Minibinder variants against a WD repeat protein

The target is a WD domain, G-beta repeat protein from Trichostrongylidae, possibly a single domain of it.

Target sequence: MDDFHQSLNHQQVSLFSEPVFCLATTSSYVACGSAKPPIVLLPPSDIESERIKVNYPPSSRGVGSMAFSTSGKTLVAGFWDGSIRAFSVKKLTILLYLDLHSETIAQMVWSEVNGDEHLVVASMDEKLSLWKLK

Starting binder: QQEEEEEELEEALEELAEFRREIAARLIRAIERFIRREEEEGDDLEMFEVEADEDARRVFRRARRATRKAQRAFERRLKKKQQ

Co-folded model of the target and the binder:
């Protein structure tokens, strides 16, 4: 059993009053997604600071997966309805909306192909998508 | 009773995390093969939908069940807090 995974699960339960379905991290933020809006950003070094809320339409229900861009300036989230949104971390505004998948976005991973970084998206509709983030 | 529900949620999340790792590894390999075949067309925005092979579809189906179980547990927990 990986001690890191066990420790992370216990910390997630004890640190947040709401269940966390998925998370993503940078050096500046931990982003937490649950079964309803909003997505919450908090600094890992100051958990008592006021939490930043990234809102989205409740019709998308919960967050299935998230990833920060390499610079940490953009948060990409995939939702239970299959939609994908990119948000500006600084401005807290939506930058991109994609309506390609019909079921929960289960996983987002980075893949490097021929020196270019791509975000690979997997949905419970048993389909994959690939797109470039700038 | 409530302690058992928390344990079931944690178990579902651990199962989901395991399947997510397995899915990611298989999907990265499938996508990399697909991209190499399609790279010659060269558009700025590339959006591809790829059907999984049978081995990957089996992993997808297991992950779907774990995902739905976790989603239902999360929604139940949030409804209890709202009441």
């Amino acid at each position: 059993m990986d001690d890191f995974h066990q420790s992370l699960n216990h910390q997630q339960v004890s640190l947040f009053s709401e269940p966390v379905f998925c998370l993503a991290t940078t050096s500046s933020y931990v982003a937490c997604g649950s079964a309803k809006p909003p997505i919450v950003l908090l600094p890992p070094s100051d958990i008592e600071s006021e939490r930043i809320k990234v809102n989205y339409p409740p019709s998308s229900r919960g967050v299935g997966s998230m990833a920060f861009s390499t610079s940490g300036k953009t948060l990409v989230a995939g939702f239970w309805d299959g939609s994908i949104r990119a948000f500006s971390v600084k401005k807290l505004t939506i930058l991109l909306y994609l309506d390609l998948h019909s079921e929960t976005i289960a996983q987002m991973v980075w893949s490097e192909v021929n020196g270019d970084e791509h975000l690979v998206v997997a949905s419970m509709d048993e389909k994959l998508s690939l797109w470039k983030l700038k | 009773q409530q302690e058992e529900e928390e344990e079931e949620l944690e178990e579902a999340l651990e199962e989901l995390a395991e399947f997510r790792r397995e899915i990611a590894a298989r999907l990265i390999r499938a996508i990399e093969r697909f991209i190499r075949r399609e790279e010659e067309e060269g558009d700025d925005l590339e959006m591809f939908e790829v059907e999984a092979d049978e081995d990957a579809r089996r992993v997808f189906r297991r992950a779907r069940r774990a995902t739905r179980k976790a989603q239902r547990a999360f929604e139940r927990r949030l409804k209890k807090k709202q009441q």

All structures and binding outcomes here are computer predictions, not measurements.

1. The first variant is E14R+E32D+V50N+Q82K. Binder E32, in helix 1, hydrogen-bonds to target S111, and V50, on the binder's strand, grazes target K127 and L128. E14 and Q82 make no lasting contact. Grafting these changes onto the starting binder leaves its predicted grip about the same, so they are dropped. The shorter D32 loses the S111 bond, N50 pairs backbone to backbone with L128, and R14 and K82 remain uninvolved. Gains and losses may cancel.

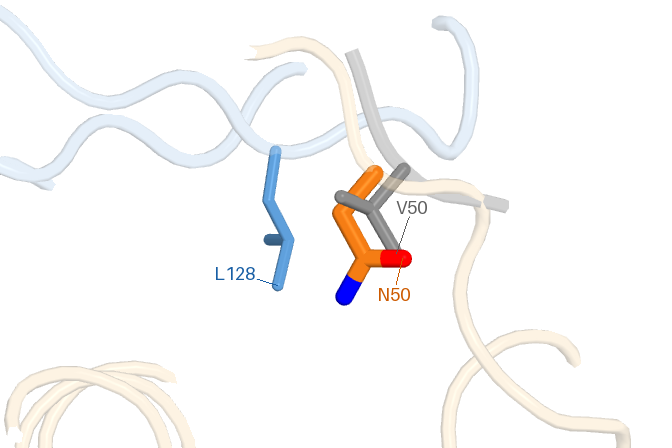
V50N beside target L128, with the old side chain gray, the new one orange and target residues blue. The close-ups each come from a single predicted structure, whose polar contacts are dashed; the text follows the consensus of the predictions, so the two can differ.

2. E75Q removes a charge in helix 2, where the glutamate only brushes target R61 and W80. Computed binding is essentially unaltered, and the parent sequence stands. Q75 packs on W80, while binder I28 loses its packing on target V109. The extra contact seems to offer little net benefit.

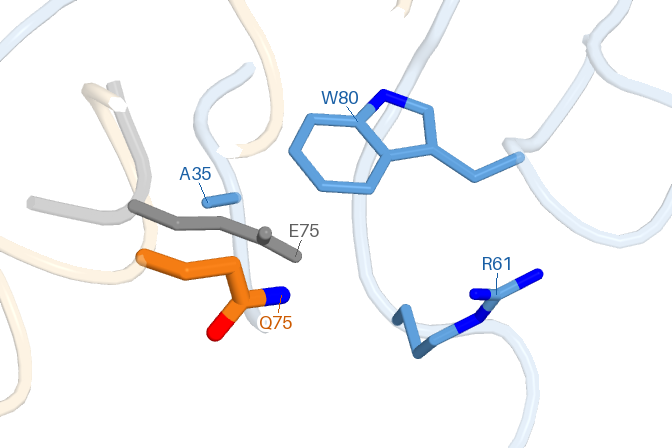
E75Q with target A35, R61 and W80.

3. Q71E adds a charge in helix 2, at a glutamine that rests on target W80 and hydrogen-bonds to T104. With Q71E in place, predicted binding stays level, and Q71 remains. E71 keeps both contacts and also reaches target F21. The two side chains have nearly the same shape, which probably matters more here than charge.

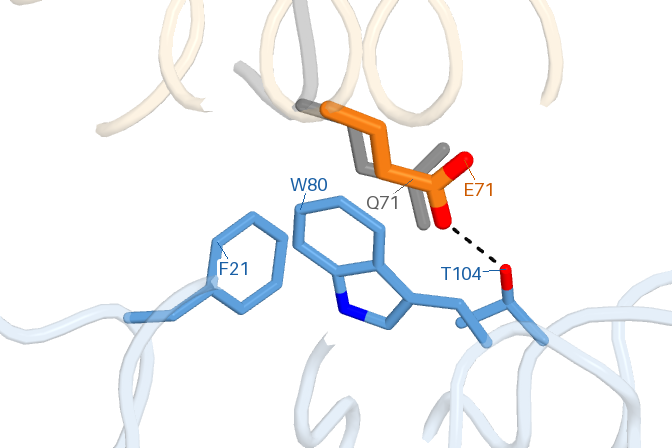
Q71E with target F21, W80 and T104.

4. R64A truncates a helix 2 arginine that packs on target M124, hydrogen-bonds to its backbone and forms a salt bridge with E126. The modelled grip hardly changes, and the parent sequence stays. A64 retains only a faint touch on M124, while binder D44 gains a salt bridge to target K132. The arginine's many contacts appear dispensable.

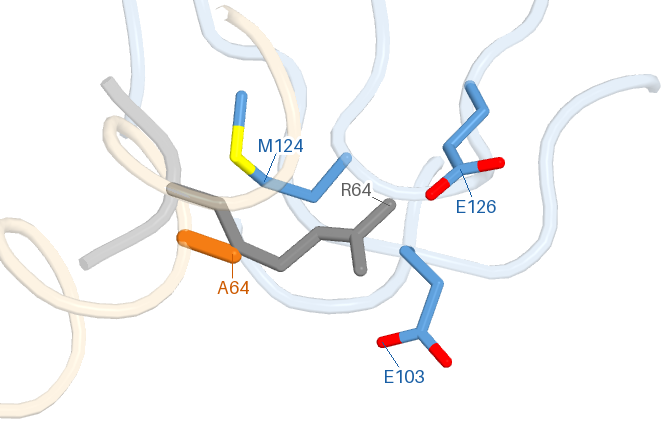
R64A with target E103, M124 and E126.

5. R64M replaces the same arginine, the partner of target M124 and E126, with a long uncharged side chain. Computed binding is again about equal, and R64 is retained. M64 packs on M124 without either polar bond. As with alanine, losing them may cost little because exposed polar groups can bond to water instead.

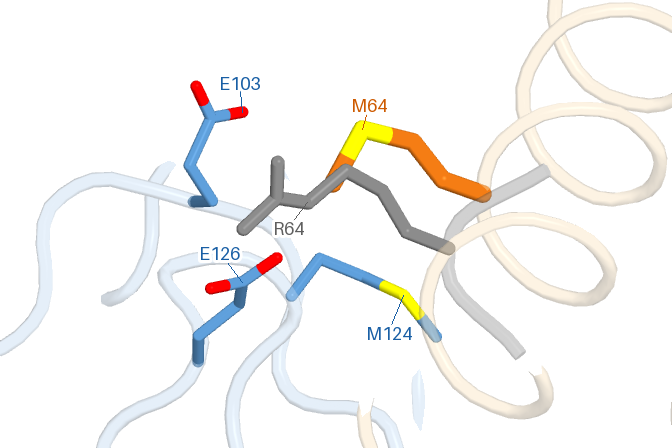
R64M with target E103, M124 and E126.

6. T67Q lengthens a helix 2 residue that just reaches target T104 and M124. With T67Q in place, predicted binding rises, and this variant becomes the parent sequence. Q67 packs against both loop residues, and the salt bridge from binder D44 to target K132 appears. Glutamine probably spans a gap that the short, branched threonine leaves open.

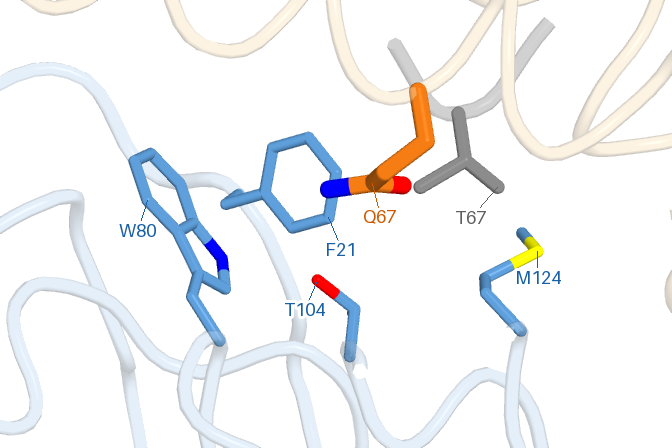
T67Q with target F21, W80, T104 and M124.

7. Next is I28V+R57L+R64D+Q71N. In helix 1, I28 skims target V109. In helix 2, R57 lies against target E126, R64 engages M124 and E126, and Q71 contacts W80 and T104. Grafting this set onto the parent sequence greatly loosens its predicted grip, and it is discarded. The model cannot place the variant reliably. Removing two positive charges and adding a negative one near E126 could be responsible, but no single change is isolated.

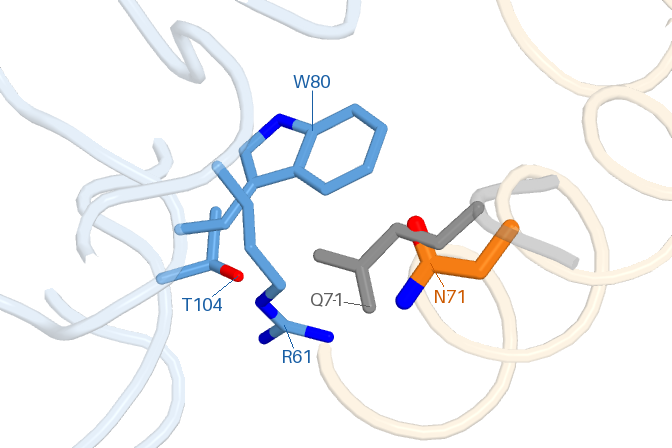
Q71N with target R61, W80 and T104, the variant laid onto the earlier design's pose.

8. R57M alters only the helix 2 arginine that lies against target E126. Computed binding is weaker, so the parent sequence is unchanged. No dependable bound structure emerges, leaving the new contacts unknown. Methionine preserves much of the length but none of the charge, which suggests that a positive group is useful beside this glutamate.

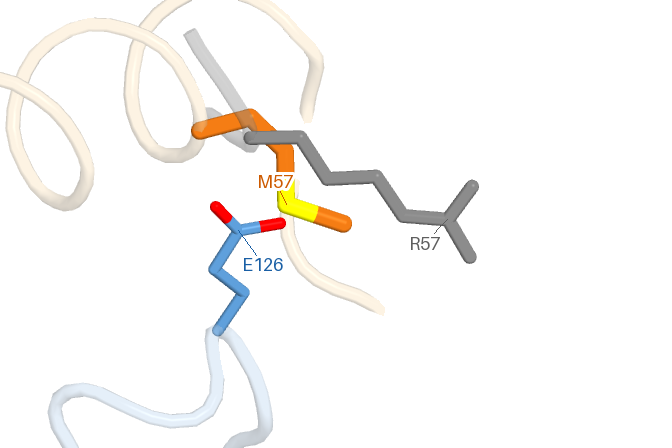
R57M with target E126.

9. The next variant is R20L+I28Y+F60M+Q67Y. In helix 1, R20 hydrogen-bonds to target Q107 and the backbone of G64 and A106, and I28 grazes V109. In helix 2, F60 sits on target A122, S123, E126 and L128, and Q67 on T104 and M124. With these changes, predicted binding falls sharply, and none is kept. The binder's placement is uncertain. Leucine cannot make side-chain hydrogen bonds and the tyrosines may crowd the interface, but these effects cannot be separated.

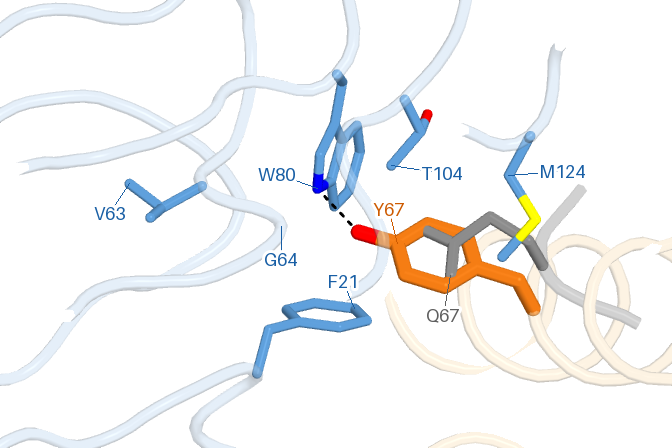
Q67Y with target F21, V63, G64, W80, T104 and M124.

10. L16E puts an acid in helix 1, where leucine lightly touches target F21 and M124. The change loosens the predicted grip and is set aside. The model gives no trustworthy arrangement of the complex. A carboxylate between these nonpolar side chains would probably lose water without finding a partner for its charge.

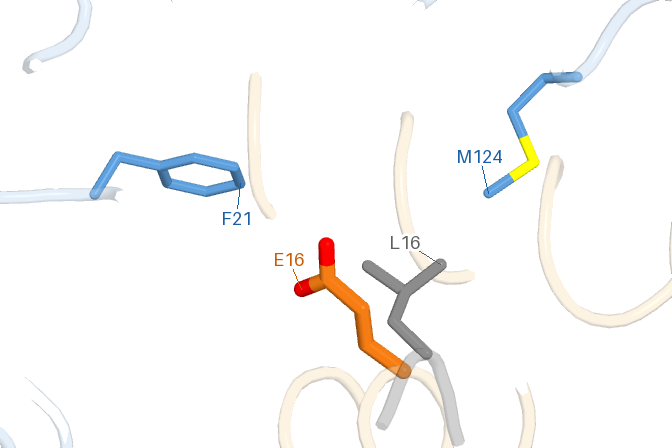
L16E with target F21 and M124.

11. A63M enlarges a helix 2 alanine that packs on target M124. Computed binding is much tighter, and the variant becomes the parent sequence. M63 keeps M124 and extends to target A106, while binder R20 gains packing on target C22 and binder A52 on E126 and L128. Flexible methionine probably fills a nonpolar hollow. The gain comes despite lost polar bonds, including binder R64 to target E126 and binder Q71 to target T104.

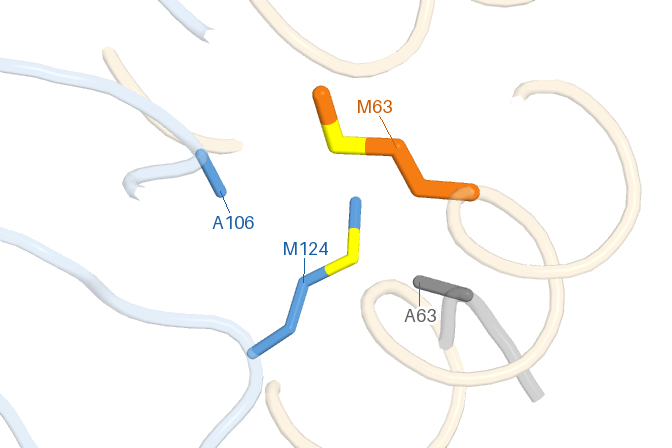
A63M with target A106 and M124.

12. I35M exchanges a branched side chain for a linear one in helix 1, against target V113. With I35M in place, predicted binding falls steeply, and I35 stays. M35 still packs on V113, though binder L27 loses target L128 and binder A52 loses its packing on E126. The local contacts do not explain so large a drop; the stiffer isoleucine may seat the helix better.

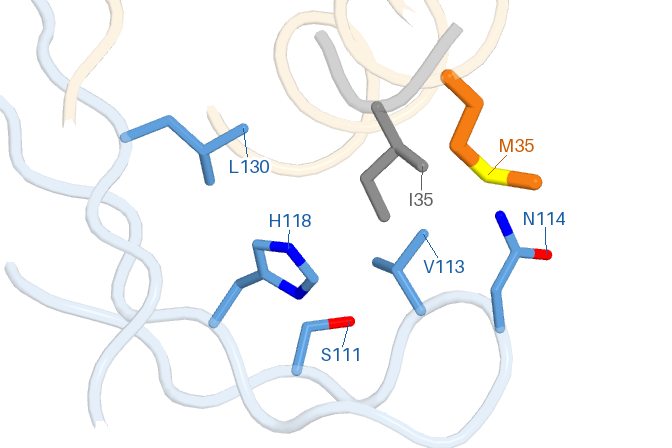
I35M with target S111, V113, N114, H118 and L130.

13. L45I changes the loop before the binder's strand, where leucine has marginal contact with target K132. Grafting it onto the parent sequence loosens the predicted grip, so it is dropped. I45 brushes target W131, K132 and L133, and binder I31 loses its packing on S111. Branching next to the backbone might constrain the loop, but the contacts give no clear cause.

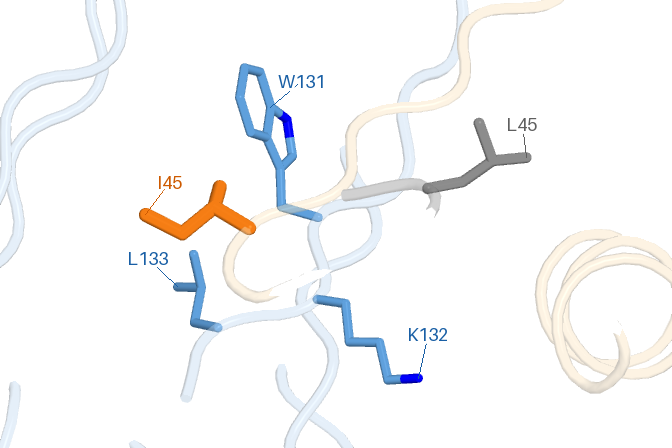
L45I with target W131, K132 and L133, the old binder laid onto the new pose.

14. R57K keeps the charge of the helix 2 residue that now both packs on target E126 and forms a salt bridge with it. Computed binding is tighter, and K57 enters the parent sequence. Lysine keeps the packing without the salt bridge, and binder E51 now lies close to the like-charged E126, so the contacts do not account for the gain. Taken with R57M, the result suggests that a nearby positive charge matters more than a particular bond.

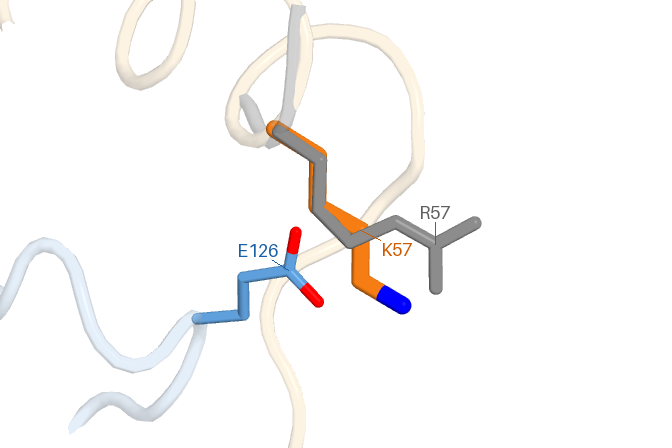
R57K with target E126.

15. R77P falls near the end of helix 2, where arginine skims target S17. With R77P in place, predicted binding drops a long way, and the parent sequence stands. P77 has no lasting target contact, and binder E38 loses a hydrogen bond to target H118. Proline lacks the backbone NH that a helix needs, so distortion is a likelier cause than the lost touch on S17.

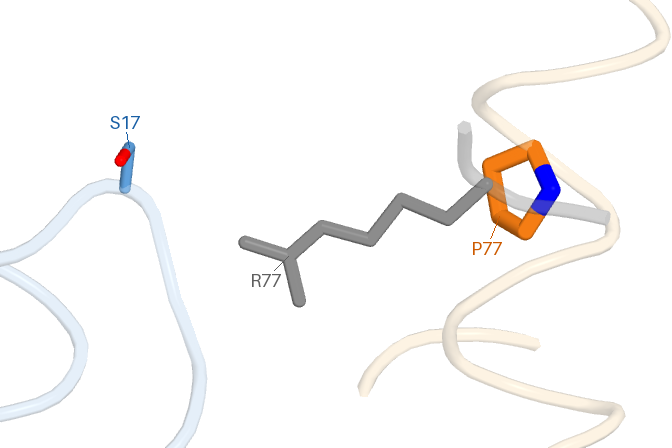
R77P with target S17.

16. L16F places an aromatic ring in helix 1, where leucine now grazes only target F21. The modelled grip loosens greatly, and L16 is retained. F16 packs on target F21 and G64, while binder E46 loses its salt bridge to target K134. The ring may be too bulky despite its added contacts. Together with L16E, this points to a site suited to a medium-sized nonpolar residue.

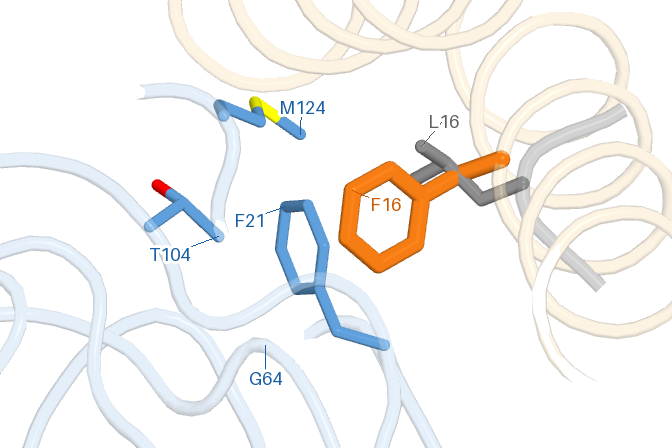
L16F with target F21, G64, T104 and M124.

17. Next is F34W+F48V+V50Q+A56Q. F34, in helix 1, packs on target V120 and L128. Strand residues F48 and V50 pack on target L130 and L128 respectively, and pair with their backbones. A56, in helix 2, has no stable contact. Computed binding is tighter, and all four changes join the parent sequence. W34 covers target H118, L130, W131 and K132. V48 and Q50 preserve the backbone pairing and both pack on L130, while Q56 brushes A122 and L128. The smaller V48 may make room for tryptophan, but credit belongs to the set.

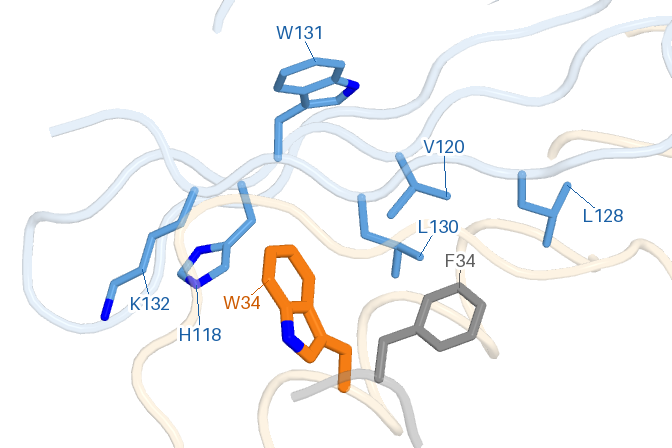
F34W with target H118, V120, L128, L130, W131 and K132.

18. A52L enlarges the loop residue just after the binder's strand, which packs on target E126 and hydrogen-bonds to it backbone to backbone. With A52L in place, predicted binding falls markedly, and A52 stays. L52 keeps these contacts and adds target L128, but binder Q50 loses L130 and binder F60 loses A106. Leucine may wedge its neighbours out of position.

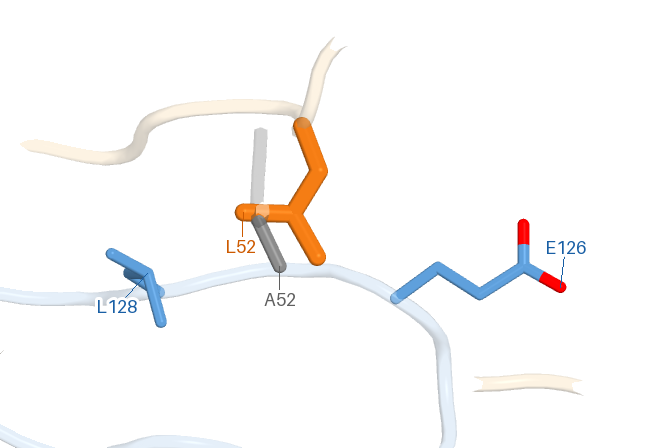
A52L with target E126 and L128.

19. L27F alters a helix 1 leucine nestled among target Q107, M108, V109, V120, A122 and L128. Grafting it onto the parent sequence loosens the predicted grip, and it is not kept. F27 holds only A122 and L128, while binder I28 loses V109 and binder I31 and W34 lose H118. The flat ring probably fits this pocket poorly and shifts the helix.

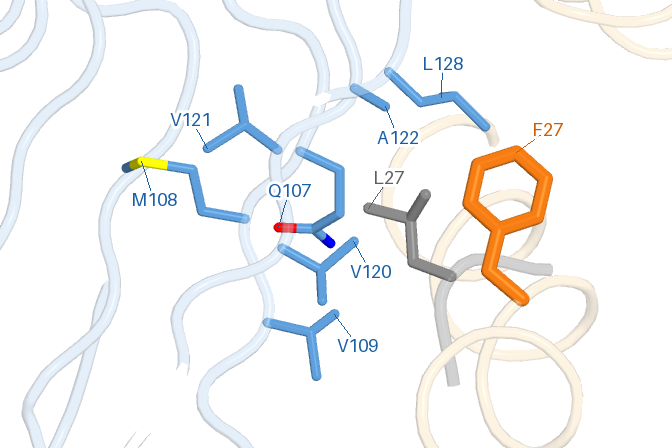
L27F with target Q107, M108, V109, V120, V121, A122 and L128.

The best design is variant 17, which carries F34W+F48V+V50Q+A56Q+R57K+A63M+T67Q. Its predicted binding is far stronger than that of the starting binder, and its interface is modelled with confidence.

Final binder: QQEEEEEELEEALEELAEFRREIAARLIRAIERWIRREEEEGDDLEMVEQEADEDQKRVFRRMRRAQRKAQRAFERRLKKKQQ

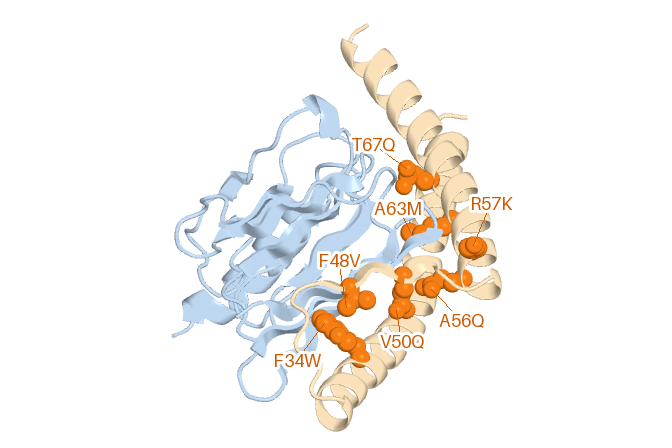
The whole final complex, with the target pale blue, the binder pale orange and side chains that differ from the start as orange spheres.

For this target, the predictions favor two helices and a strand that pairs with the target's own. Binder E46, V48, Q50 and A52 make backbone hydrogen bonds to target K132, L130, L128 and E126. Side chains can vary at 48 and 50, while 52 does better small.

In helix 1, the predictions favor leucine at 16 and 27 and isoleucine at 35. Binder L27, I31 and I35 cover the largely nonpolar surface around target V109, V113, V120 and L128, and W34, adopted as part of a set, reaches H118 and L130. Binder R20 bonds to the target backbone at F21 and G64, though it is never varied alone.

In helix 2, they favor methionine at 63 beside binder F60, both against target A106 and M124, along with glutamine at 67 against T104 and lysine at 57 near E126. Position 64 tolerates alanine or methionine, and positions 71 and 75 accept either glutamine or glutamate.

The changes predicted to weaken binding, and so to be avoided, are an acid at 16, rings at 16 or 27, methionine at 35 or 57, isoleucine at 45, leucine at 52 and proline at 77. Added bulk appears to help where a gap remains, as at 63 and 67, but extra contacts alone do not predict a better binder.